Substitutions in a minibinder against the kinase RfaY

The surface this binder covered was mostly helical, with aromatic side chains at one end and leucines, an isoleucine and lysines at the other. It belongs to the lipopolysaccharide core heptose(II) kinase RfaY from Helicobacter sp. UBA3407, and the 75-residue minibinder lay against it with its second and third helices. All structures and binding changes described here were predicted by a computational model, and none was observed experimentally.

Target sequence (possibly one domain of the protein): MLEYIEGECISNIILNDEIKTKIKAKVEELHRHNMVMGDIQTSNFILSHGEIRIIDCSGKYPNAYRKAEDRFNLWNRLGIAPTTTDFYCFLVSYEKFLKQQIRLLKRKILYKINPLHLAK

Starting binder: MKKSAEELASELISALEKLASSGSSSIYDLFAKTMEVIMLLTRLIIKLVDDEDDEEEEEEFRKFMKYMKWMMENA

Computed backbone of the complex, before any changes:
């Protein structure tokens, strides 16, 4: 048993395959207990004595869509392939793709058609 | 590799024809076809407005398609 809780935030370490597998397993454990992480990023995980610990997780009501968002973020932010998939994973992926397209159009085009830069 | 507006338009027409003609083998395939149309339309608009073809857009599309392919194979 760990009497003294101590560890390295994974934002400060190199993520090898072993660590990625442990992170995935921990998020899957959360989902099995009907919880969601919500904010998947390296600062929310600690490596302590070979084990991954979650610092904070979402208080949001868990549902299949939010679990699918956790799986998308594992893939997109940490390079971790999920173990399982469902139709909500496709919906999340499509939503994130659309938001990316909108952001790109705003970044590349908005200044060209914005009348504020023409009104001197 | 950057493409001309004519090349992007040709690819967009082809993608629209695929979306419209044969029916998708699954709902996932339908989503993939619509994503390609949106990607090409985005690139064409940017090319016409800013004379720029954004290689980042194709790279991001490929990431989404890689995830979609994985999901189709594991569903």
């Amino acid at each position: 048993m760990l009497e003294y809780i101590e560890g390295e935030c994974i934002s400060n370490i190199i993520l090898n395959d072993e660590i990625k597998t442990k992170i995935k397993a921990k998020v899957e454990e959360l989902h099995r207990h009907n919880m969601v992480m919500g904010d998947i990023q390296t600062s929310n995980f600690i490596l302590s004595h070979g084990e991954i610990r979650i610092i904070d997780c979402s208080g949001k009501y868990p549902n299949a869509y939010r679990k699918a968002e956790d799986r998308f973020n594992l893939w997109n932010r940490l390079g971790i392939a999920p173990t399982t998939t469902d139709f909500y994973c496709f919906l999340v992926s499509y939503e994130k793709f659309l938001k990316q397209q909108i952001r790109l159009l705003k970044r590349k085009i908005l200044y060209k058609i914005n009348p504020l830069h023409l009104a001197k | 590799m950057k493409k001309s507006a004519e090349e992007l338009a040709s690819e967009l027409i082809s993608a629209l024809e695929k979306l419209a003609s044969s029916g998708s083998s699954s709902i996932y395939d339908l989503f993939a076809k619509t994503m390609e149309v949106i990607m090409l339309l985005t690139r064409l608009i940017i090319k016409l407005v800013d004379d720029e073809d954004d290689e980042e857009e194709e790279e991001e599309f490929r990431k989404f398609m890689k995830y979609m392919k994985w999901m189709m194979e594991n569903a």

Each trial was made from, and compared with, the baseline, meaning the best design up to that point.

Trial 1. M68F replaced a helix 3 methionine that rested against the target's F90. By the model, the variant was about as likely to bind as the starting design, which remained the baseline. Phenylalanine also met F90, suggesting that either hydrophobic side chain could serve.

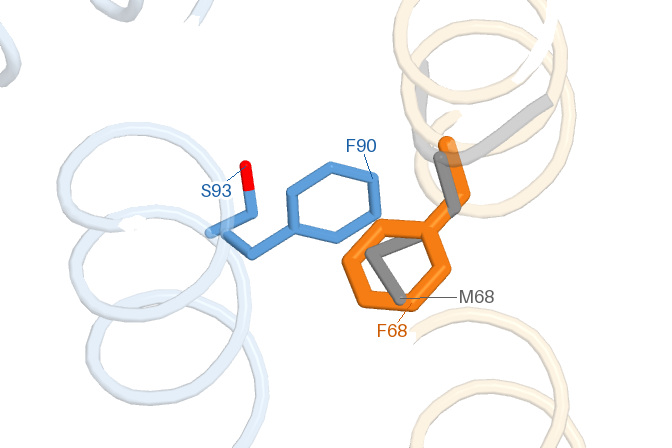
M68F beside target F90 and S93, with the old side chain in gray, the new one in orange and target residues in blue. Each close-up shows one of several predicted models, with close polar atoms joined by dashes; the text follows the consensus of the predictions, so the two can differ.

Trial 2. Y28D+V49A+D54F+F64S altered four contact points. On the target, Y28 had touched F87 and F90, V49 had met I109, D54 had paired with K108, and F64 had nestled among F72, S93, K96 and F97. Predicted binding became far less likely, and the set was dropped. The model could not place this binder reliably. Losing two aromatic rings and a salt bridge was a plausible cause, though no substitution could be singled out.

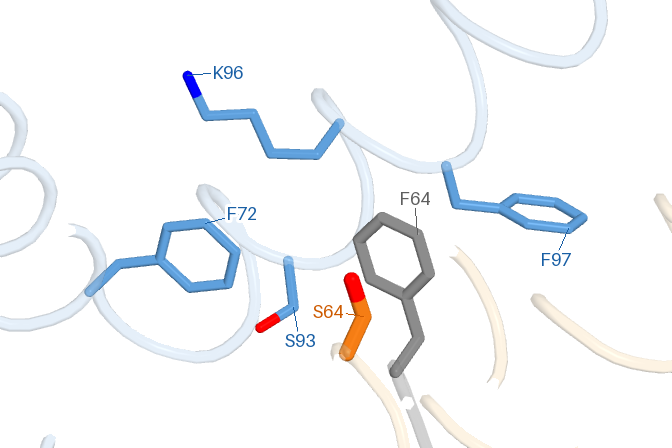
F64S with target F72, S93, K96 and F97.

Trial 3. Y67D put aspartate in place of a helix 3 tyrosine surrounded by target F72, W75, P82 and S93. The model judged it less likely to bind, so the tyrosine stayed. No dependable binding arrangement emerged, but a short, charged side chain probably suited this largely nonpolar pocket poorly.

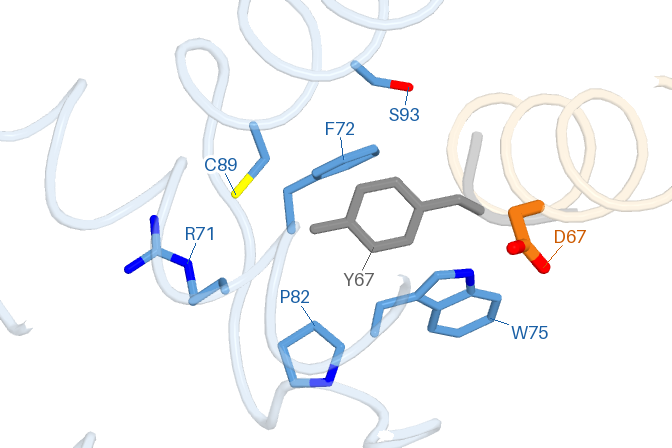
Y67D laid onto the earlier design's pose, with target R71, F72, W75, P82, C89 and S93.

Trial 4. D51G changed a residue in the loop between helices 2 and 3 that had no lasting contact with the target. This design was more likely to bind, by the model, and became the baseline. Glycine made no consistent contact either, but binder D54 now touched target L104, while binder E52 lost its salt bridge to target K108. Glycine's backbone freedom may have eased the turn; the contacts alone did not explain the gain.

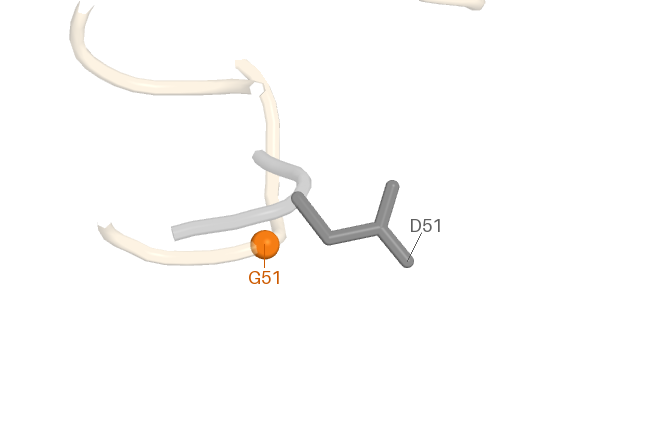
D51G, with no target residue close enough to be drawn.

Trial 5. F31M+M71L exchanged a helix 2 phenylalanine lying against target F87, F90 and Y94, and a helix 3 methionine against target C89 and F90. The model found binding more likely, and both were carried forward. M31 touched target F90, L91 and Y94, while L71 kept its predecessor's partners and added T85. Binder W70 also reached target A81, and binder N74 gained a backbone hydrogen bond with T85. The end of helix 3 may have seated better, although the two effects were not separated.

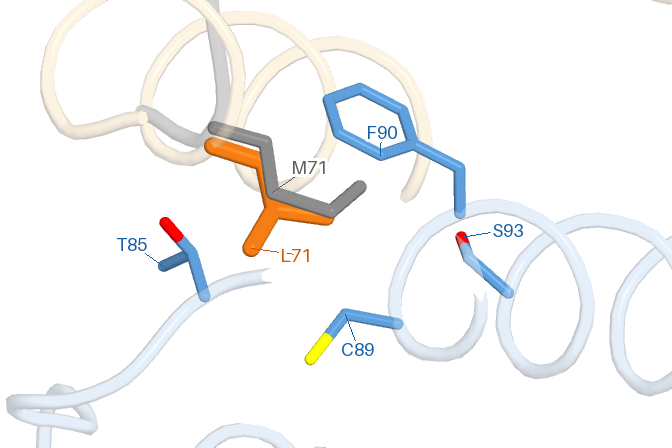
M71L with target T85, C89, F90 and S93.

Trial 6. K63R replaced a helix 3 lysine that had no regular partner on the target. With arginine, the design was predicted to be more likely to bind, and it took over as the baseline. R63 lay against target W75 and hydrogen-bonded to N76. The charge was unchanged, so the benefit probably came from the flat guanidinium group, which can rest on a ring while donating hydrogen bonds.

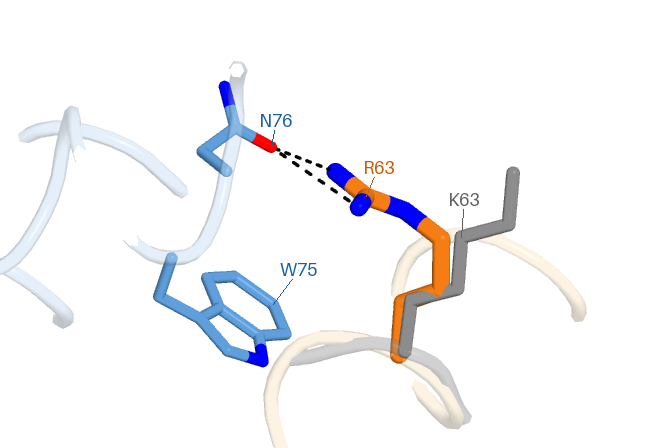
K63R with target W75 and N76.

Trial 7. F61N+K66D+M68F+A75Q changed helix 3 and the binder's last residue. F61 had contacted target F97 and M68 target F90, while K66 had no stable partner and A75 only grazed target T85. The combination was more likely to bind, according to the model, and all four were kept. N61 hydrogen-bonded to target Q101, F68 stayed on F90, and D66 and Q75 made only glancing contact. Binder M39 now met F97, and binder E57 formed a salt bridge with target R107. The new polar pairings may have helped, but the credit could not be divided.

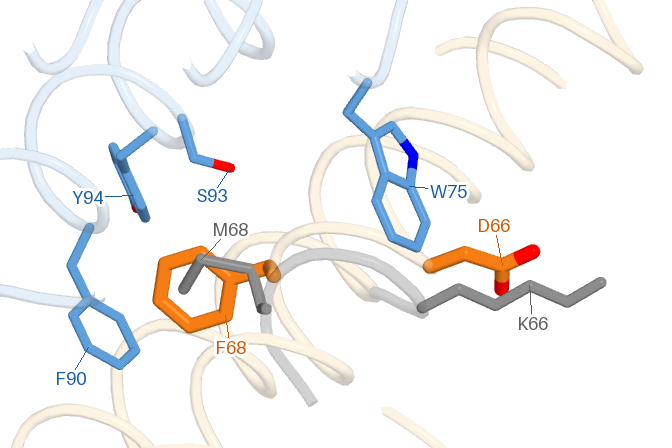
M68F and K66D with target W75, F90, S93 and Y94.

Trial 8. V49A shortened a valine near the end of helix 2 that touched target I109 and K112. The predicted likelihood of binding hardly moved, and the baseline stood. Alanine only brushed those residues, and binder D50 lost its salt bridge to K112, suggesting that this edge contributed little.

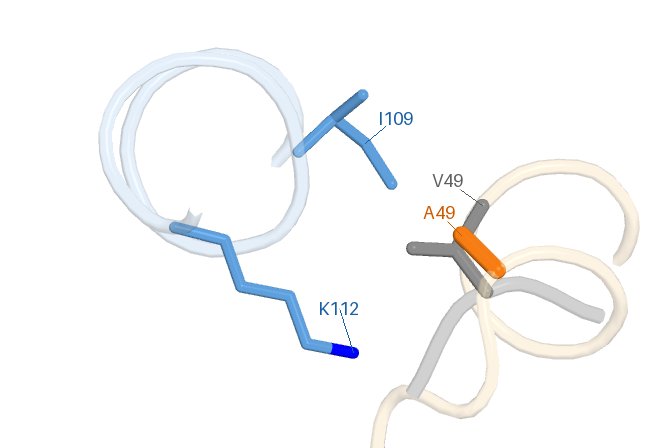
V49A with target I109 and K112.

Trial 9. E57D took one methylene from a helix 3 glutamate that lay on target L104 and paired with R107. The model rated the variant about equally likely to bind, and glutamate was retained. Aspartate kept both contacts and added a salt bridge to target K108. Such pairs often yield little when water competes for the charges, which may have applied here.

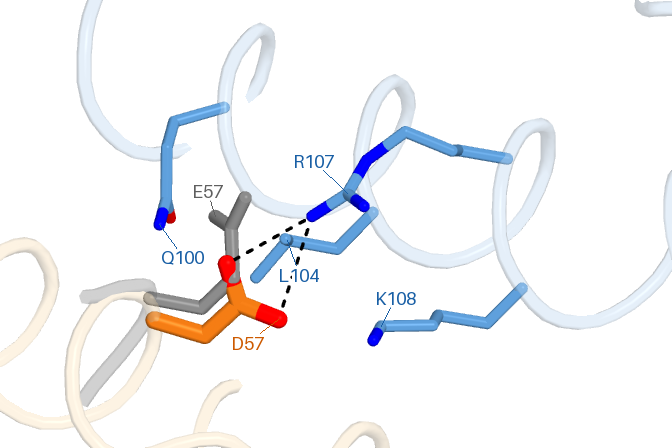
E57D with target Q100, L104, R107 and K108.

Trial 10. M35Y introduced tyrosine where a helix 2 methionine sat against target Y94 and F97. Binding was far less likely, by the model, and the substitution was discarded. Tyrosine kept both partners and even hydrogen-bonded to target S93, while binder M65 lost contact with F97. These changes did not readily explain so large a drop; perhaps the rigid ring crowded a space that flexible methionine had fitted.

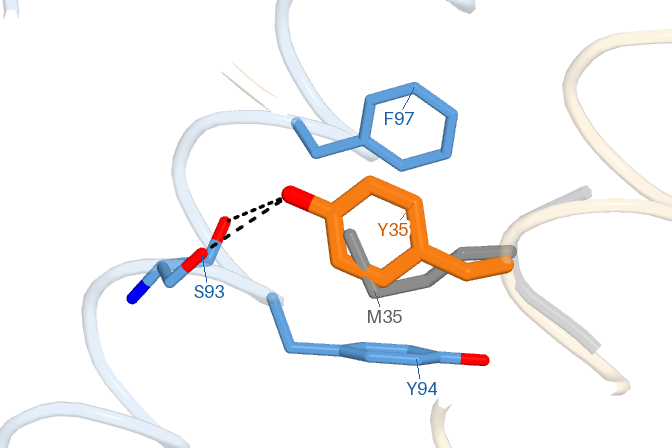
M35Y with target S93, Y94 and F97.

Trial 11. M31F restored the original phenylalanine at a position whose methionine by then touched only target Y94. The design came out about as likely to bind in the model, so M31 stayed. The ring also met Y94, as did binder F68. This hinted that M71L had mattered more in trial 5, although the surrounding sequence had since changed.

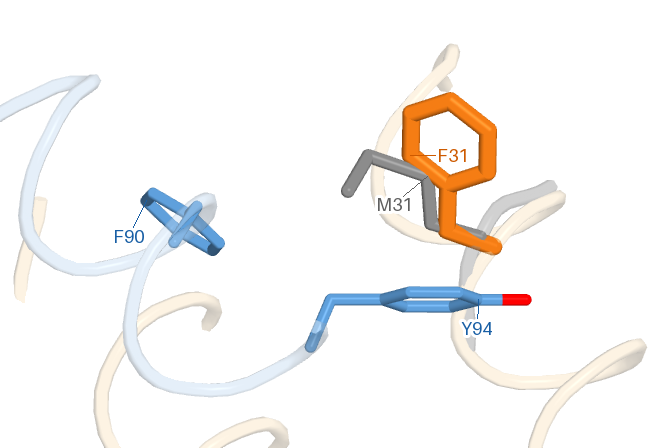
M31F with target F90 and Y94.

Trial 12. D50A removed a helix 2 carboxylate that lay against target K112 and formed a salt bridge with it. Modelled binding was essentially no more or less likely, leaving the baseline in place. Alanine still touched K112, so the charge pairing appeared dispensable.

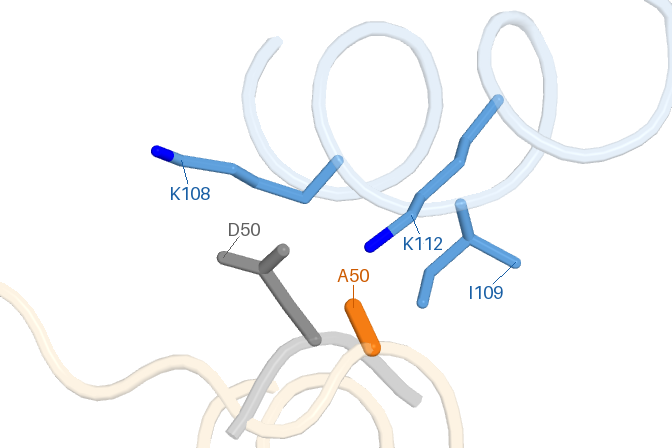
D50A with target K108, I109 and K112.

Trial 13. V49A+D50G+D54S+M65L changed the valine on target I109 and K112, the aspartates paired with target K112 and K108, and a helix 3 methionine on target F97. The model saw much the same likelihood of binding, and none was adopted. The three smaller residues only skimmed their partners, while L65 held on to F97. Binder E52 gained a backbone hydrogen bond with K108, which may have compensated, or the lost contacts may simply have been minor.

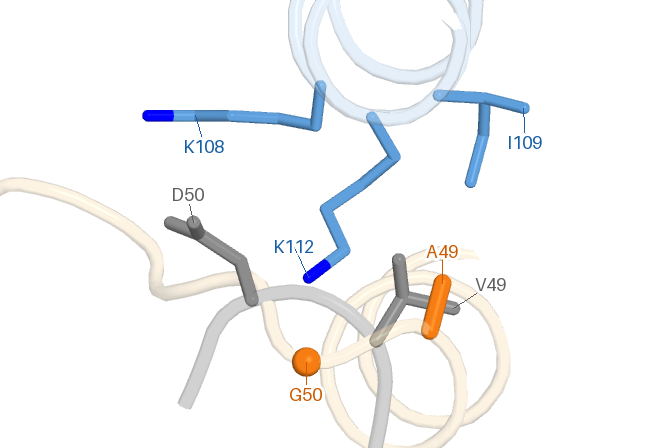
V49A and D50G with target K108, I109 and K112.

Trial 14. Y67M+W70A replaced two helix 3 aromatics: the tyrosine among target F72, W75, P82 and S93, and the tryptophan against target W75, A81, P82 and T85. This variant was far less likely to bind, the model predicted, and was set aside. M67 touched target F72, W75 and N76, and A70 reached only W75. Neither covered the target's A81, P82 and T85 loop any longer, a likely reason for the drop, though each substitution's share was unknown.

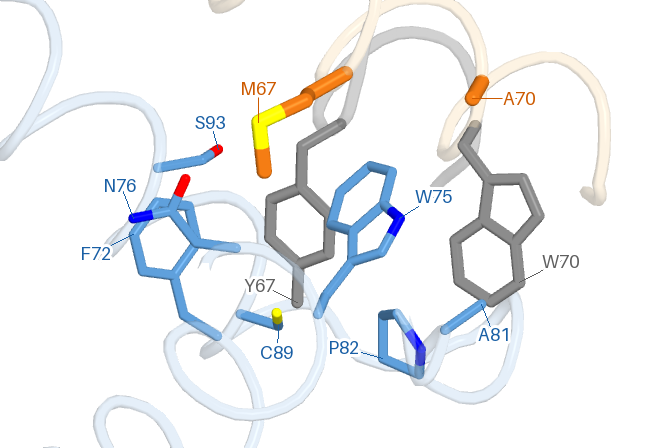
Y67M and W70A with target F72, W75, N76, A81, P82, C89 and S93.

Trial 15. I38A trimmed a helix 2 isoleucine that contacted target F97, L98 and Q101. By the model, the chance of binding was roughly unchanged, and isoleucine remained. Alanine scarcely reached L98 and Q101, and binder T42 lost its hydrogen bond to Q101. The contacts did not reveal why this was tolerated.

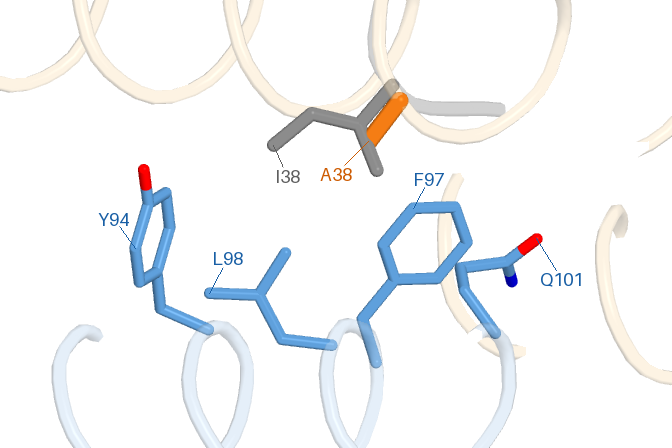
I38A with target Y94, F97, L98 and Q101.

Trial 16. Y28F removed the hydroxyl from a helix 2 tyrosine resting on target F87 and F90. The variant and the baseline were predicted to be similarly likely to bind, so tyrosine was kept. Phenylalanine made the same contacts, implying that the hydroxyl added little.

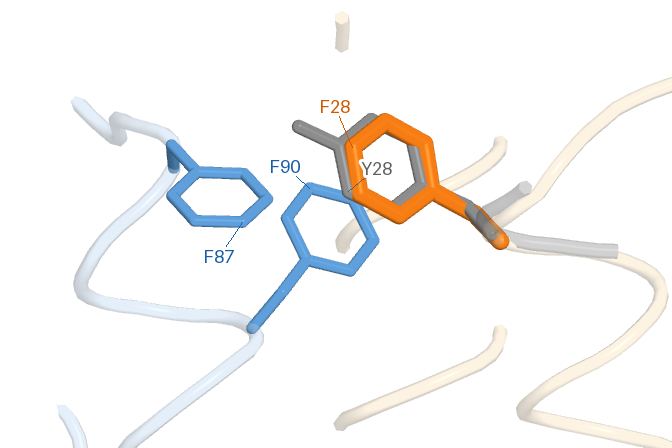
Y28F with target F87 and F90.

The best design overall came from trial 7 and carried F31M+D51G+F61N+K63R+K66D+M68F+M71L+A75Q. By the model, it was far more likely to bind than the start, and its interface was predicted with confidence.

Final binder: MKKSAEELASELISALEKLASSGSSSIYDLMAKTMEVIMLLTRLIIKLVDGEDDEEEEEENRRFMDYFKWLMENQ

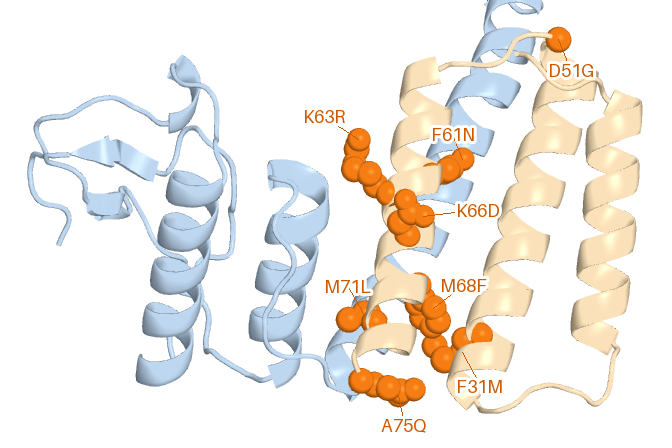
The final complex, with the target in pale blue, the binder in pale orange and side chains that differ from the start as orange spheres.

Against this target, the predictions favored large aromatics at binder positions 67 and 70, covering target F72, W75 and the loop around P82. They also favored arginine at binder 63 beside target W75 and N76, methionine over tyrosine at binder 35 against target Y94 and F97, and glycine in the binder's loop at 51. Support for binder L71, N61 and F64 was less direct, since each changed only alongside others.

Binder positions 31 and 68 accepted methionine or phenylalanine, 28 accepted tyrosine or phenylalanine, and 38, 49 and 50 each tolerated alanine. Adding or removing salt bridges to target K108 and K112 could leave predicted binding about the same. The changes to avoid, by the model, were aspartate at binder 67, tyrosine at 35, losing the rings at 67 and 70 together, and the combination that included small polar residues at 28 and 64.